Designing a minibinder for a DUF2617 family protein

The target is a DUF2617 family protein from the Terrabacteria group, possibly a single domain of it. Its site is formed largely by strands, with help from helical and loop residues. Aromatic side chains such as F96, W129, F131 and F154 share it with charged ones.

Target sequence: MTSAAPGPDPHQLHPDHLPTPFTAAEIRAGCPPGRTLRFRIERAGEEPMIRVSRYAEVDGEGAVQESWAEDLDGGGLSEPERERSTWLELQEHASFPRAITERGEEELSIPSGRFACLRYTRTDPDAVWRFWFARELPGQPVRYEREVSGEIVFSAILIDNTP

Starting binder, 77 residues: SKIVHFFSPSPFSLRLRFGDAYVEVSAAMNGKVRVKSRNPKRFSRRDRREFARKLRLFFPSDNPKVRRLIRELLEDD

Predicted complex (target, then binder):
């Protein structure tokens, strides 16, 4: 990677996008092997569930993430899915087009804590997505939601982060 | 002969499975969609309709891959 192509701000991956909440280096530093996140997931017309996301293997280039679903009593609903990503790819996931995305600051009180967040609100043609990234927890958002026709049809809220 | 519905909302995932037949859809936060499928016509009309309903609700309806998959699932043969 050369310093001439991406510009001086490591949060700025594309000139027509907003700066990302975290750089690849920050995500790597915040995601040691074994870090496990649990999200309460609610979807319109479905029973609530728990999404578990674990950083199973990490190295200098990236991570293998495992994810699976549990019911509210801890019973497994699915086999783990594994996916390998580079740290830069994980940063890229939170790179949103400036033209359709607004960013703000928001303090968020949720079951796992009270967090100073950057909130990104992306307005797609058929939906609005909101992603809350806690400044102290690099990596995945601590809350995210999809709104369709004025109704929240999907929501995820971090209920546990085990380092 | 079991149909397994798998929901993994990060990346946002939906799976329908029956034997060696499956349909899997996932999306990253940045909106990129991946679709994997094998023998989707093996699913019952009822299961295909339900999967399409969930796709419309949870995935970008203007994404070409999502639109194409919904069309395929709702065809009778």
């Amino acid at each position: 990677m050369t310093s001439a192509a991406p510009g001086p701000d490591p949060h700025q991956l594309h000139p027509d996008h907003l700066p990302t909440p975290f750089t690849a280096a920050e995500i790597r530093a915040g995601c040691p092997p074994g870090r496990t996140l649990r999200f309460r997931i609610e979807r319109a017309g479905e029973e609530p569930m728990i999404r578990v996301s674990r950083y199973a293997e990490v190295d200098g280039e990236g991570a293998v993430q495992e994810s699976w679903a549990e019911d509210l009593d801890g019973g497994g609903l699915s086999e783990p899915e594994r996916e390998r990503s580079t740290w830069l790819e994980l940063q890229e996931h939170a790179s949103f087009p400036r033209a359709i995305t607004e960013r703000g600051e928001e303090e968020l009180s949720i079951p796992s804590g009270r967090f100073a967040c950057l909130r990104y609100t992306r307005t797609d043609p058929d939906a609005v997505w909101r992603f809350w990234f806690a400044r102290e927890l690099p990596g995945q958002p601590v809350r995210y939601e999809r709104e369709v026709s004025g109704e929240i049809v999907f929501s995820a809220i971090l209920i546990d982060n085990t380092p | 002969s079991k149909i397994v519905h798998f929901f993994s909302p990060s990346p946002f995932s939906l799976r329908l499975r029956f034997g060696d037949a499956y349909v899997e859809v996932s999306a990253a936060m940045n909106g990129k969609v991946r679709v994997k499928s094998r023998n989707p016509k093996r699913f019952s009309r009822r299961d295909r309709r339900e999967f399409a309903r969930k796709l419309r609700l949870f995935f970008p309806s203007d994404n070409p891959k999502v639109r194409r998959l919904i069309r395929e699932l709702l065809e009778d043969d």

Every structure and binding outcome here is computed by a model, not measured. Each step edits the best design so far, called the parent, and is compared with it.

1. Problem: What does F59D do in a binder loop? Solution: The modelled interaction gets weaker. The backbone of F59 hydrogen-bonds to target R146, whereas D59 only grazes that arginine despite its opposite charge. Binder L57 also loses its backbone bond to R146, and binder K54 its salt bridge to target E46. The phenylalanine may help hold this stretch in shape, and it stays.

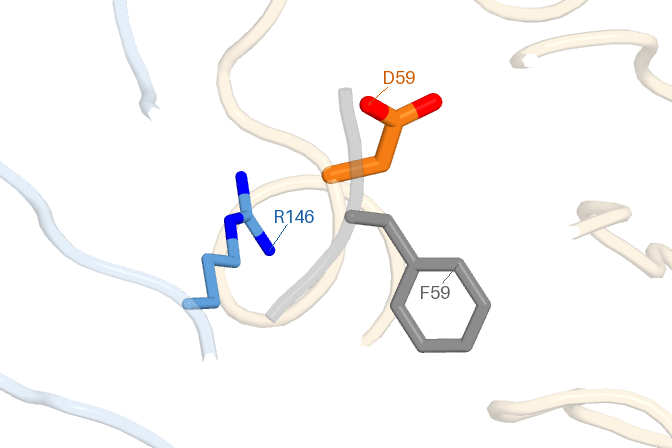
F59D beside target R146, with the old side chain in gray, the new one in orange and target residues in blue. In every panel, a dashed line is a polar contact in that particular model; only those that persist from model to model count as bonds in the text.

2. Problem: How does the binder fare with H5W+Y22V+F43V? Solution: It is more likely to bind, by the model. In the first strand, H5 has no lasting contact, but the larger W5 lies against target R43 and M49, whose long side chains suit a broad ring. Positions 22 and 43 stay off the interface. Tryptophan is the likeliest contributor, though it is not tested alone. All three edits enter the parent.

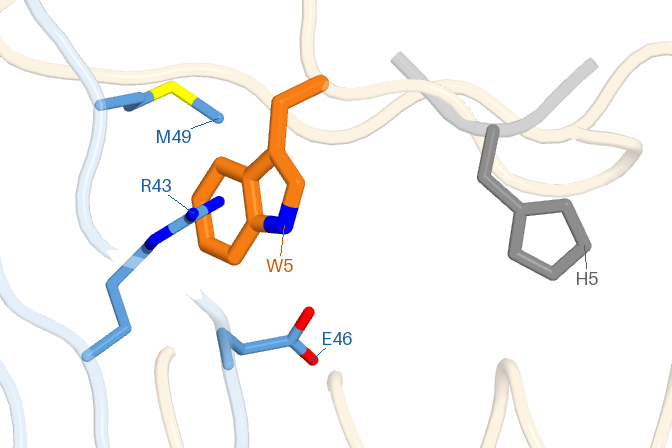
H5W near target R43, E46 and M49, with the old binder superimposed on the new pose.

3. Problem: What follows from F6Y+P11I, in the first and second strands? Solution: Predicted binding is essentially unchanged. Y6 rests against target E81 as F6 does. I11 keeps proline's contact with target Y144 but lacks its backbone hydrogen bond. Neither side chain finds a new partner, and the parent stands.

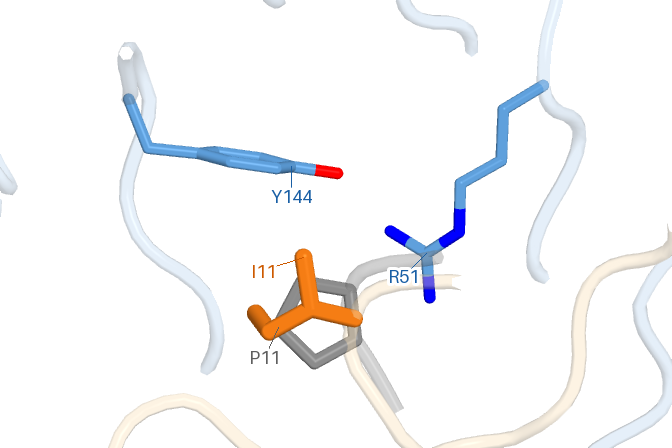
P11I with target R51 and Y144.

4. Problem: Does R38K, in the fourth strand, matter? Solution: The calculation has no real preference. Neither residue holds a contact with the target, and the positive charge is conserved, so little change is to be expected. The parent keeps R38.

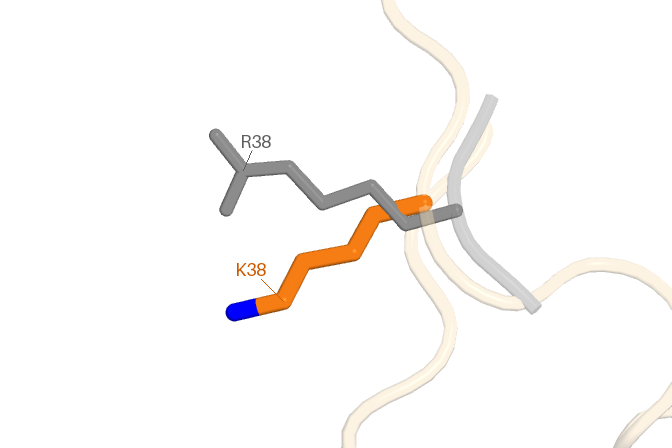
R38K, with no target residue near enough to draw.

5. Problem: What is the effect of the loop edits S8G+M29A+P40V? Solution: They are predicted to weaken binding. Binder M29 reaches among target H93, F96, F131, F133 and P141. Alanine retains F96, F131 and the backbone bond to target R122, but loses the others. G8 preserves a backbone bond to target R51, and position 40 makes no contact. An underfilled pocket is a plausible cause, although glycine may also loosen its loop. The edits are dropped.

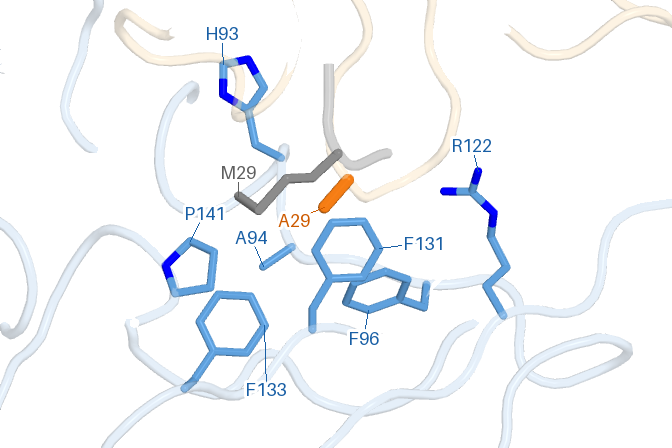
M29A among target H93, A94, F96, R122, F131, F133 and P141.

6. Problem: How does R15F+M29E compare with the parent? Solution: The pair is disfavored by the calculation. In the second strand, R15 forms a salt bridge with target E81, and phenylalanine offers nothing in its place. E29 keeps most of methionine's neighbors, losing target F133, but brings a charge into a largely nonpolar pocket. Either change could be costly, and neither is kept.

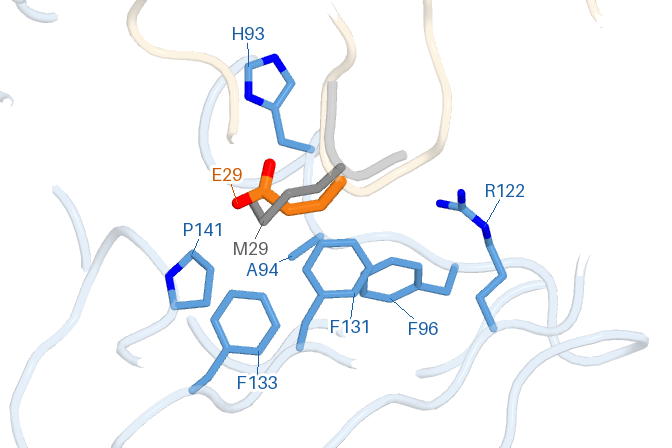
M29E in the pocket of target H93, A94, F96, R122, F131, F133 and P141.

7. Problem: What happens with F58Q+F59L+D62I, in the first helix and the following loop? Solution: The model makes binding less likely. Q58 stays against target R43, trades nonpolar contact with target V153 for a hydrogen bond to its backbone, and also bonds to target R146. However, positions 57 and 59 lose their backbone bonds to R146, as in step 1. I62 still touches target P125 and removes a like-charge pairing with target D126, evidently without making up the difference. The parent remains.

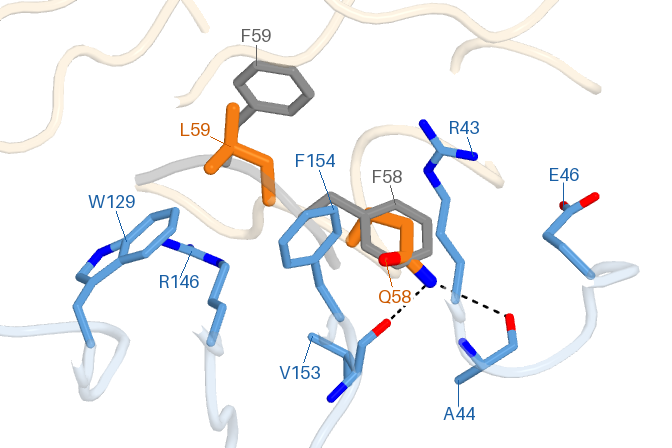
F58Q and F59L near target R43, E46, R146, V153 and F154.

8. Problem: Where does R15Q+K54M+F58Y lead? Solution: To a weaker modelled interaction. The neutral Q15 and M54 give up salt bridges to target E81 and E46, respectively. Y58 keeps target V153 but exchanges target R43 for F154. The missing charge pairs are a reasonable explanation, though the edits are not separated. None is carried forward.

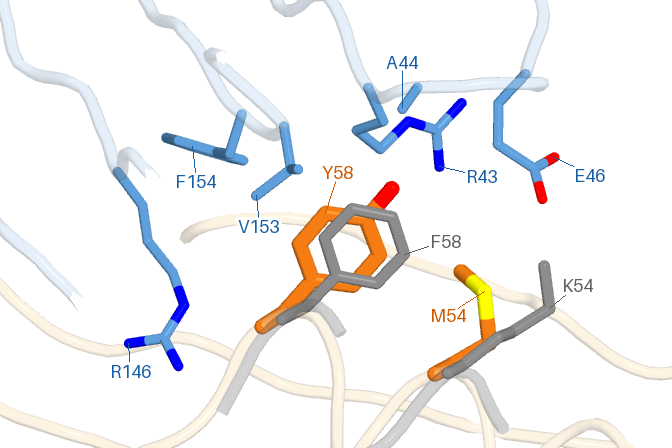
F58Y and K54M with target R43, A44, E46, R146, V153 and F154.

9. Problem: What comes of K54H+F58D+P60Q? Solution: The calculation disfavors the set. H54 swaps the salt bridge to target E46 for a hydrogen bond to target R43, and D58 forms a salt bridge with that same arginine. Q60 gains a backbone bond to target R146, which proline hardly reaches. Meanwhile, binder positions 57 and 58 lose target V153, and binder F12 loses target F154. The new polar links seem a poor trade for the lost contacts, so the edits are discarded.

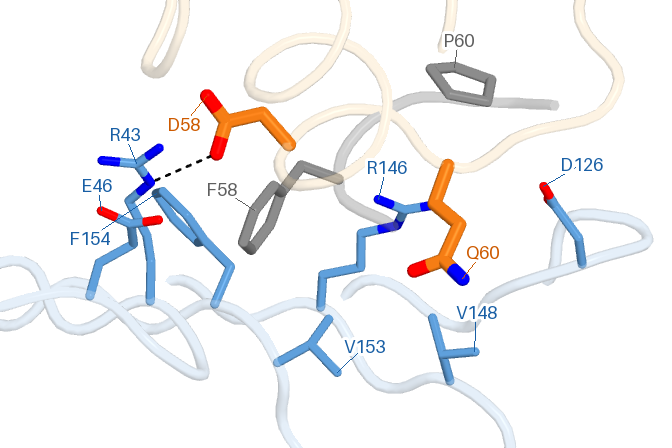
F58D and P60Q near target R43, D126, R146, V153 and F154.

10. Problem: What does A28F do in the third strand? Solution: It is predicted to strengthen binding. Both residues touch target H93, but a phenyl ring can plausibly cover more of the histidine than a methyl group. Elsewhere, binder M29 adds target A94, and binder W5 gains target F154 and a hydrogen bond to target E46, while positions 7 to 9 shed some contacts. This edit comes alone, so the gain belongs to it, and F28 joins the parent.

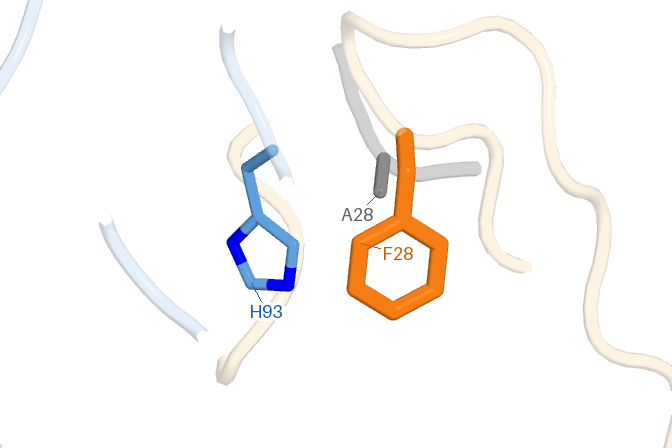
A28F beside target H93.

11. Problem: How is binding affected by F28Y+N30S? Solution: The modelled interaction weakens. Y28 makes a backbone bond to target R122 but no longer lies against target H93. In the adjoining loop, N30 touches H93, pairs with it backbone to backbone, and hydrogen-bonds to the backbone of target E92. The shorter serine only brushes this region. Both edits appear to loosen the hold on H93, and the parent is retained.

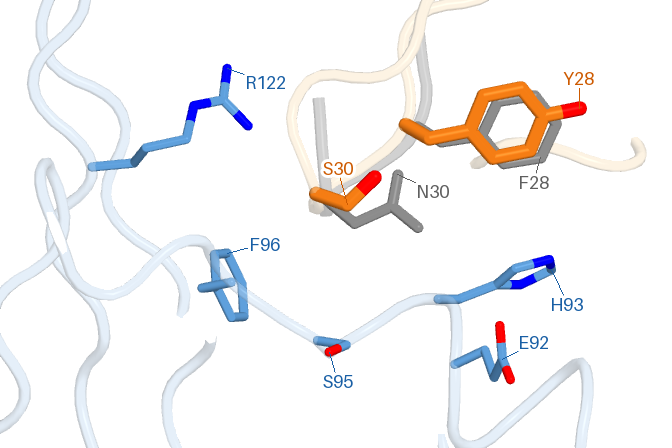
N30S and F28Y with target E92, H93, S95, F96 and R122.

12. Problem: What is the result of F7R+R15M+L57Y? Solution: This design is far less likely to bind, by the model. The loop residue F7 lies against target M49 and R51 and bonds through its backbone to target S67. R7 abandons these for salt bridges with target E81 and E83, while M15 touches E81 without a charge to offer. Y57 meets target A44, which leucine only skims. Binder F6 moves from E81 to target I41, M49 and R51, suggesting that the first strand is displaced. Nothing is kept.

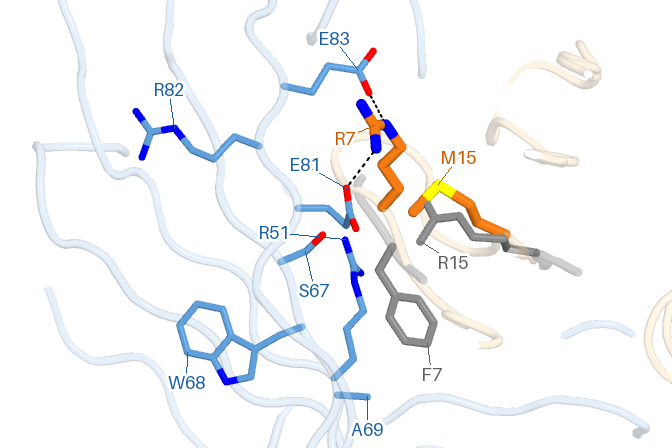
F7R and R15M near target R51, S67, A69, E81 and E83.

13. Problem: How does W5L+F12L+D62N perform? Solution: Predicted binding gets weaker. L5 still meets target R43 and M49, but loses target F154 and cannot supply tryptophan's hydrogen bond to target E46. In the second strand, L12 keeps F154 but loses target W129. N62 removes the like-charge pairing with target D126. The smaller leucines probably cover too little surface, and the parent stands.

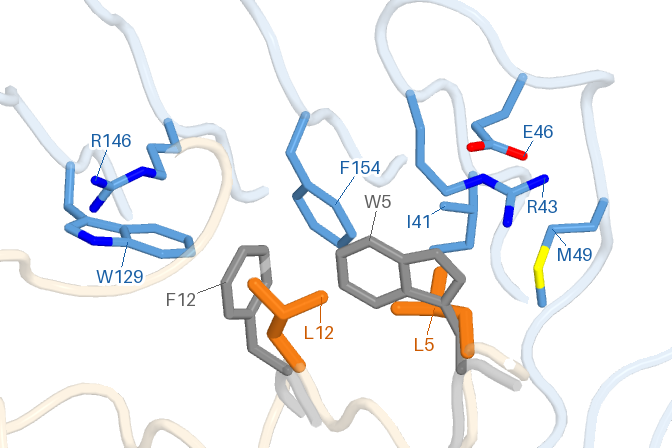
W5L and F12L with target R43, E46, M49, W129 and F154.

14. Problem: What about P11I+A27L, in the second and third strands? Solution: The pair is favored by the calculation. P11 engages only target Y144, whereas I11 gives up the backbone bond there and nestles among target W129, F131, Y144 and F154. L27 reaches W129, which alanine does not. Such branched nonpolar side chains suit an aromatic patch. P11I brings no gain alongside F6Y in step 3, so its wider reach may depend on L27 or F28. Both edits enter the parent.

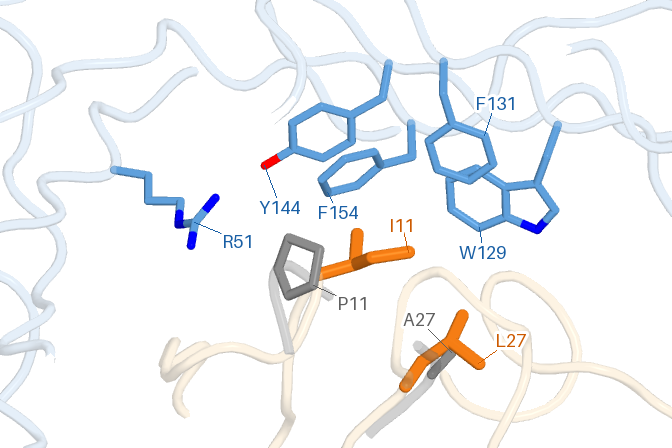
P11I and A27L near target W129, F131, Y144 and F154.

15. Problem: What does P40V+F58Y+I70V change? Solution: The modelled interaction stays about the same. Positions 40 and 70 are off the interface. Y58 retains target V153 and the backbone bond to target R146, again exchanging target R43 for F154. Its tolerance here suggests that the lost charges matter more in step 8. The parent is unchanged.

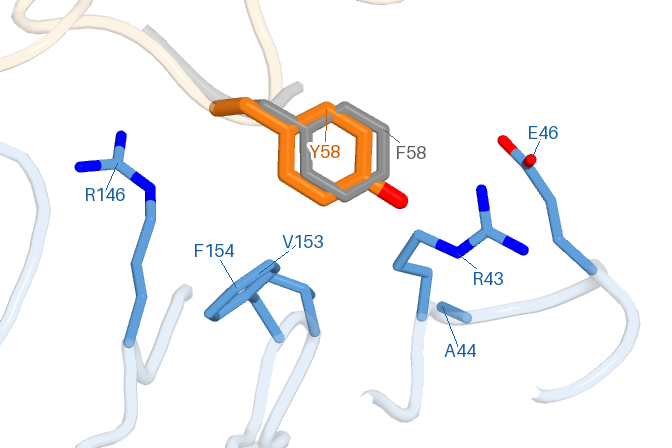
F58Y with target R43, A44, E46, R146, V153 and F154.

16. Problem: What is the effect of E75G, near the binder's C-terminus? Solution: The design is about as likely to bind, by the model. Neither residue engages the target. Binder I11 loses target F131 and F154, a shift with no evident link to the edit. E75 stays.

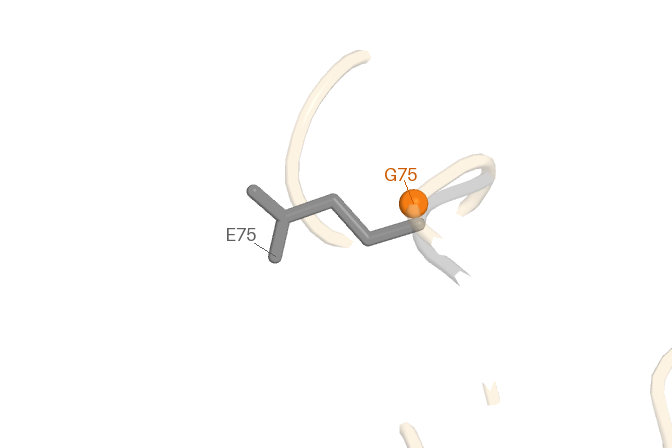
E75G, with no target residue within drawing range.

17. Problem: How does S8A+K54L+F59I turn out? Solution: It is predicted to weaken binding. S8 hydrogen-bonds to target E83 and, through its backbone, to target R51. Alanine loses both and touches target Q65 instead. L54 cannot form the salt bridge to target E46, and I59 loses the backbone bond to target R146, as aspartate and leucine do there. Each edit removes a polar link, so any could contribute. All are dropped.

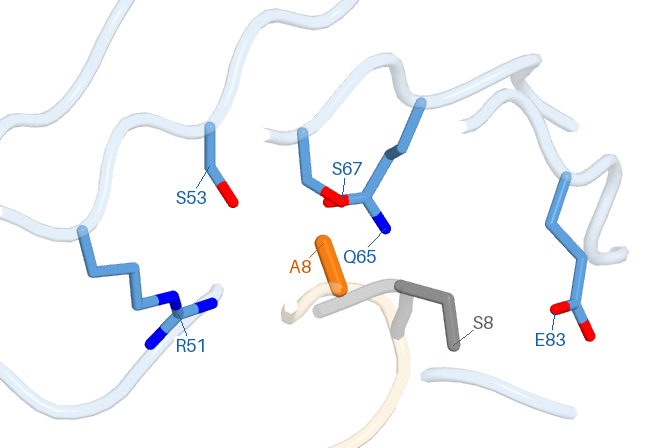
S8A near target R51, S53, Q65, S67 and E83.

18. Problem: What happens with F6M+I11K+K54Y? Solution: The modelled interaction gets much weaker. K11 leaves isoleucine's aromatic partners, target W129, F131, Y144 and F154, for a salt bridge with target E83. M6 scarcely reaches target E81, where phenylalanine rests, and Y54 replaces the salt bridge to target E46 with a hydrogen bond. Binder W5 also loses several partners. Vacating the aromatic patch is probably a major cost, though it is not isolated. The edits are not kept.

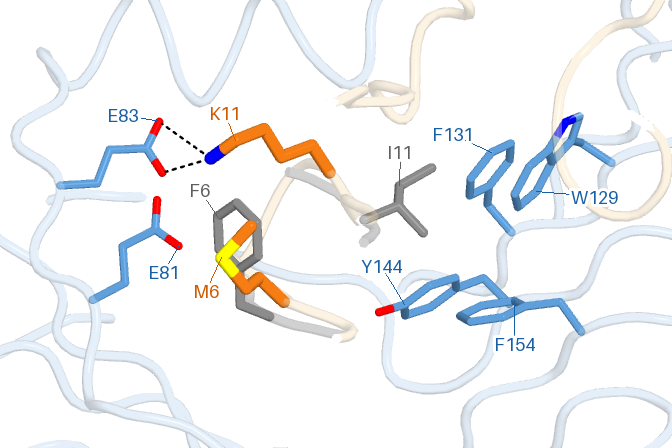
I11K and F6M with target E81, E83, W129, F131, Y144 and F154.

The best design is that of step 14, carrying H5W+P11I+Y22V+A27L+A28F+F43V. It is far more likely to bind than the start, by the model, and its interface is predicted with confidence.

Final sequence: SKIVWFFSPSIFSLRLRFGDAVVEVSLFMNGKVRVKSRNPKRVSRRDRREFARKLRLFFPSDNPKVRRLIRELLEDD

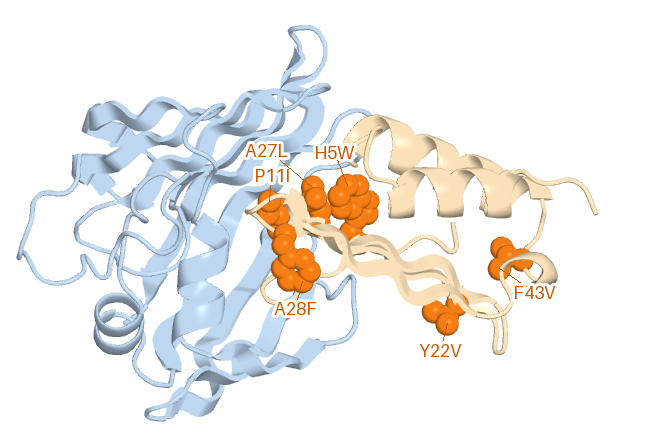
The final complex, with the target in pale blue, the binder in pale orange and side chains that differ from the start as orange spheres.

For this target, the predictions favor broad nonpolar coverage. Binder I11, F12 and L27 cover the aromatic patch around target W129, while W5 and F7 provide large rings beside target M49. Position 28 prefers phenylalanine to alanine against target H93, and position 29 suits a long, uncharged side chain reaching target F96, F131 and F133. Position 58 accepts phenylalanine or tyrosine beside target V153.

The favored designs also keep their polar anchors: binder R15, R34 and K54 pair with target E81, E83 and E46, respectively, S8 bonds to target E83, N30 to target H93, and the backbone around F59 to target R146. The calculations argue against shrinking the main nonpolar side chains, replacing F59, removing the charges at 15 and 54, or introducing charges at 7, 11, 29 or 58, even where a new salt bridge forms. Most of these preferences are inferred from combined edits, with only A28F and F59D isolating an effect.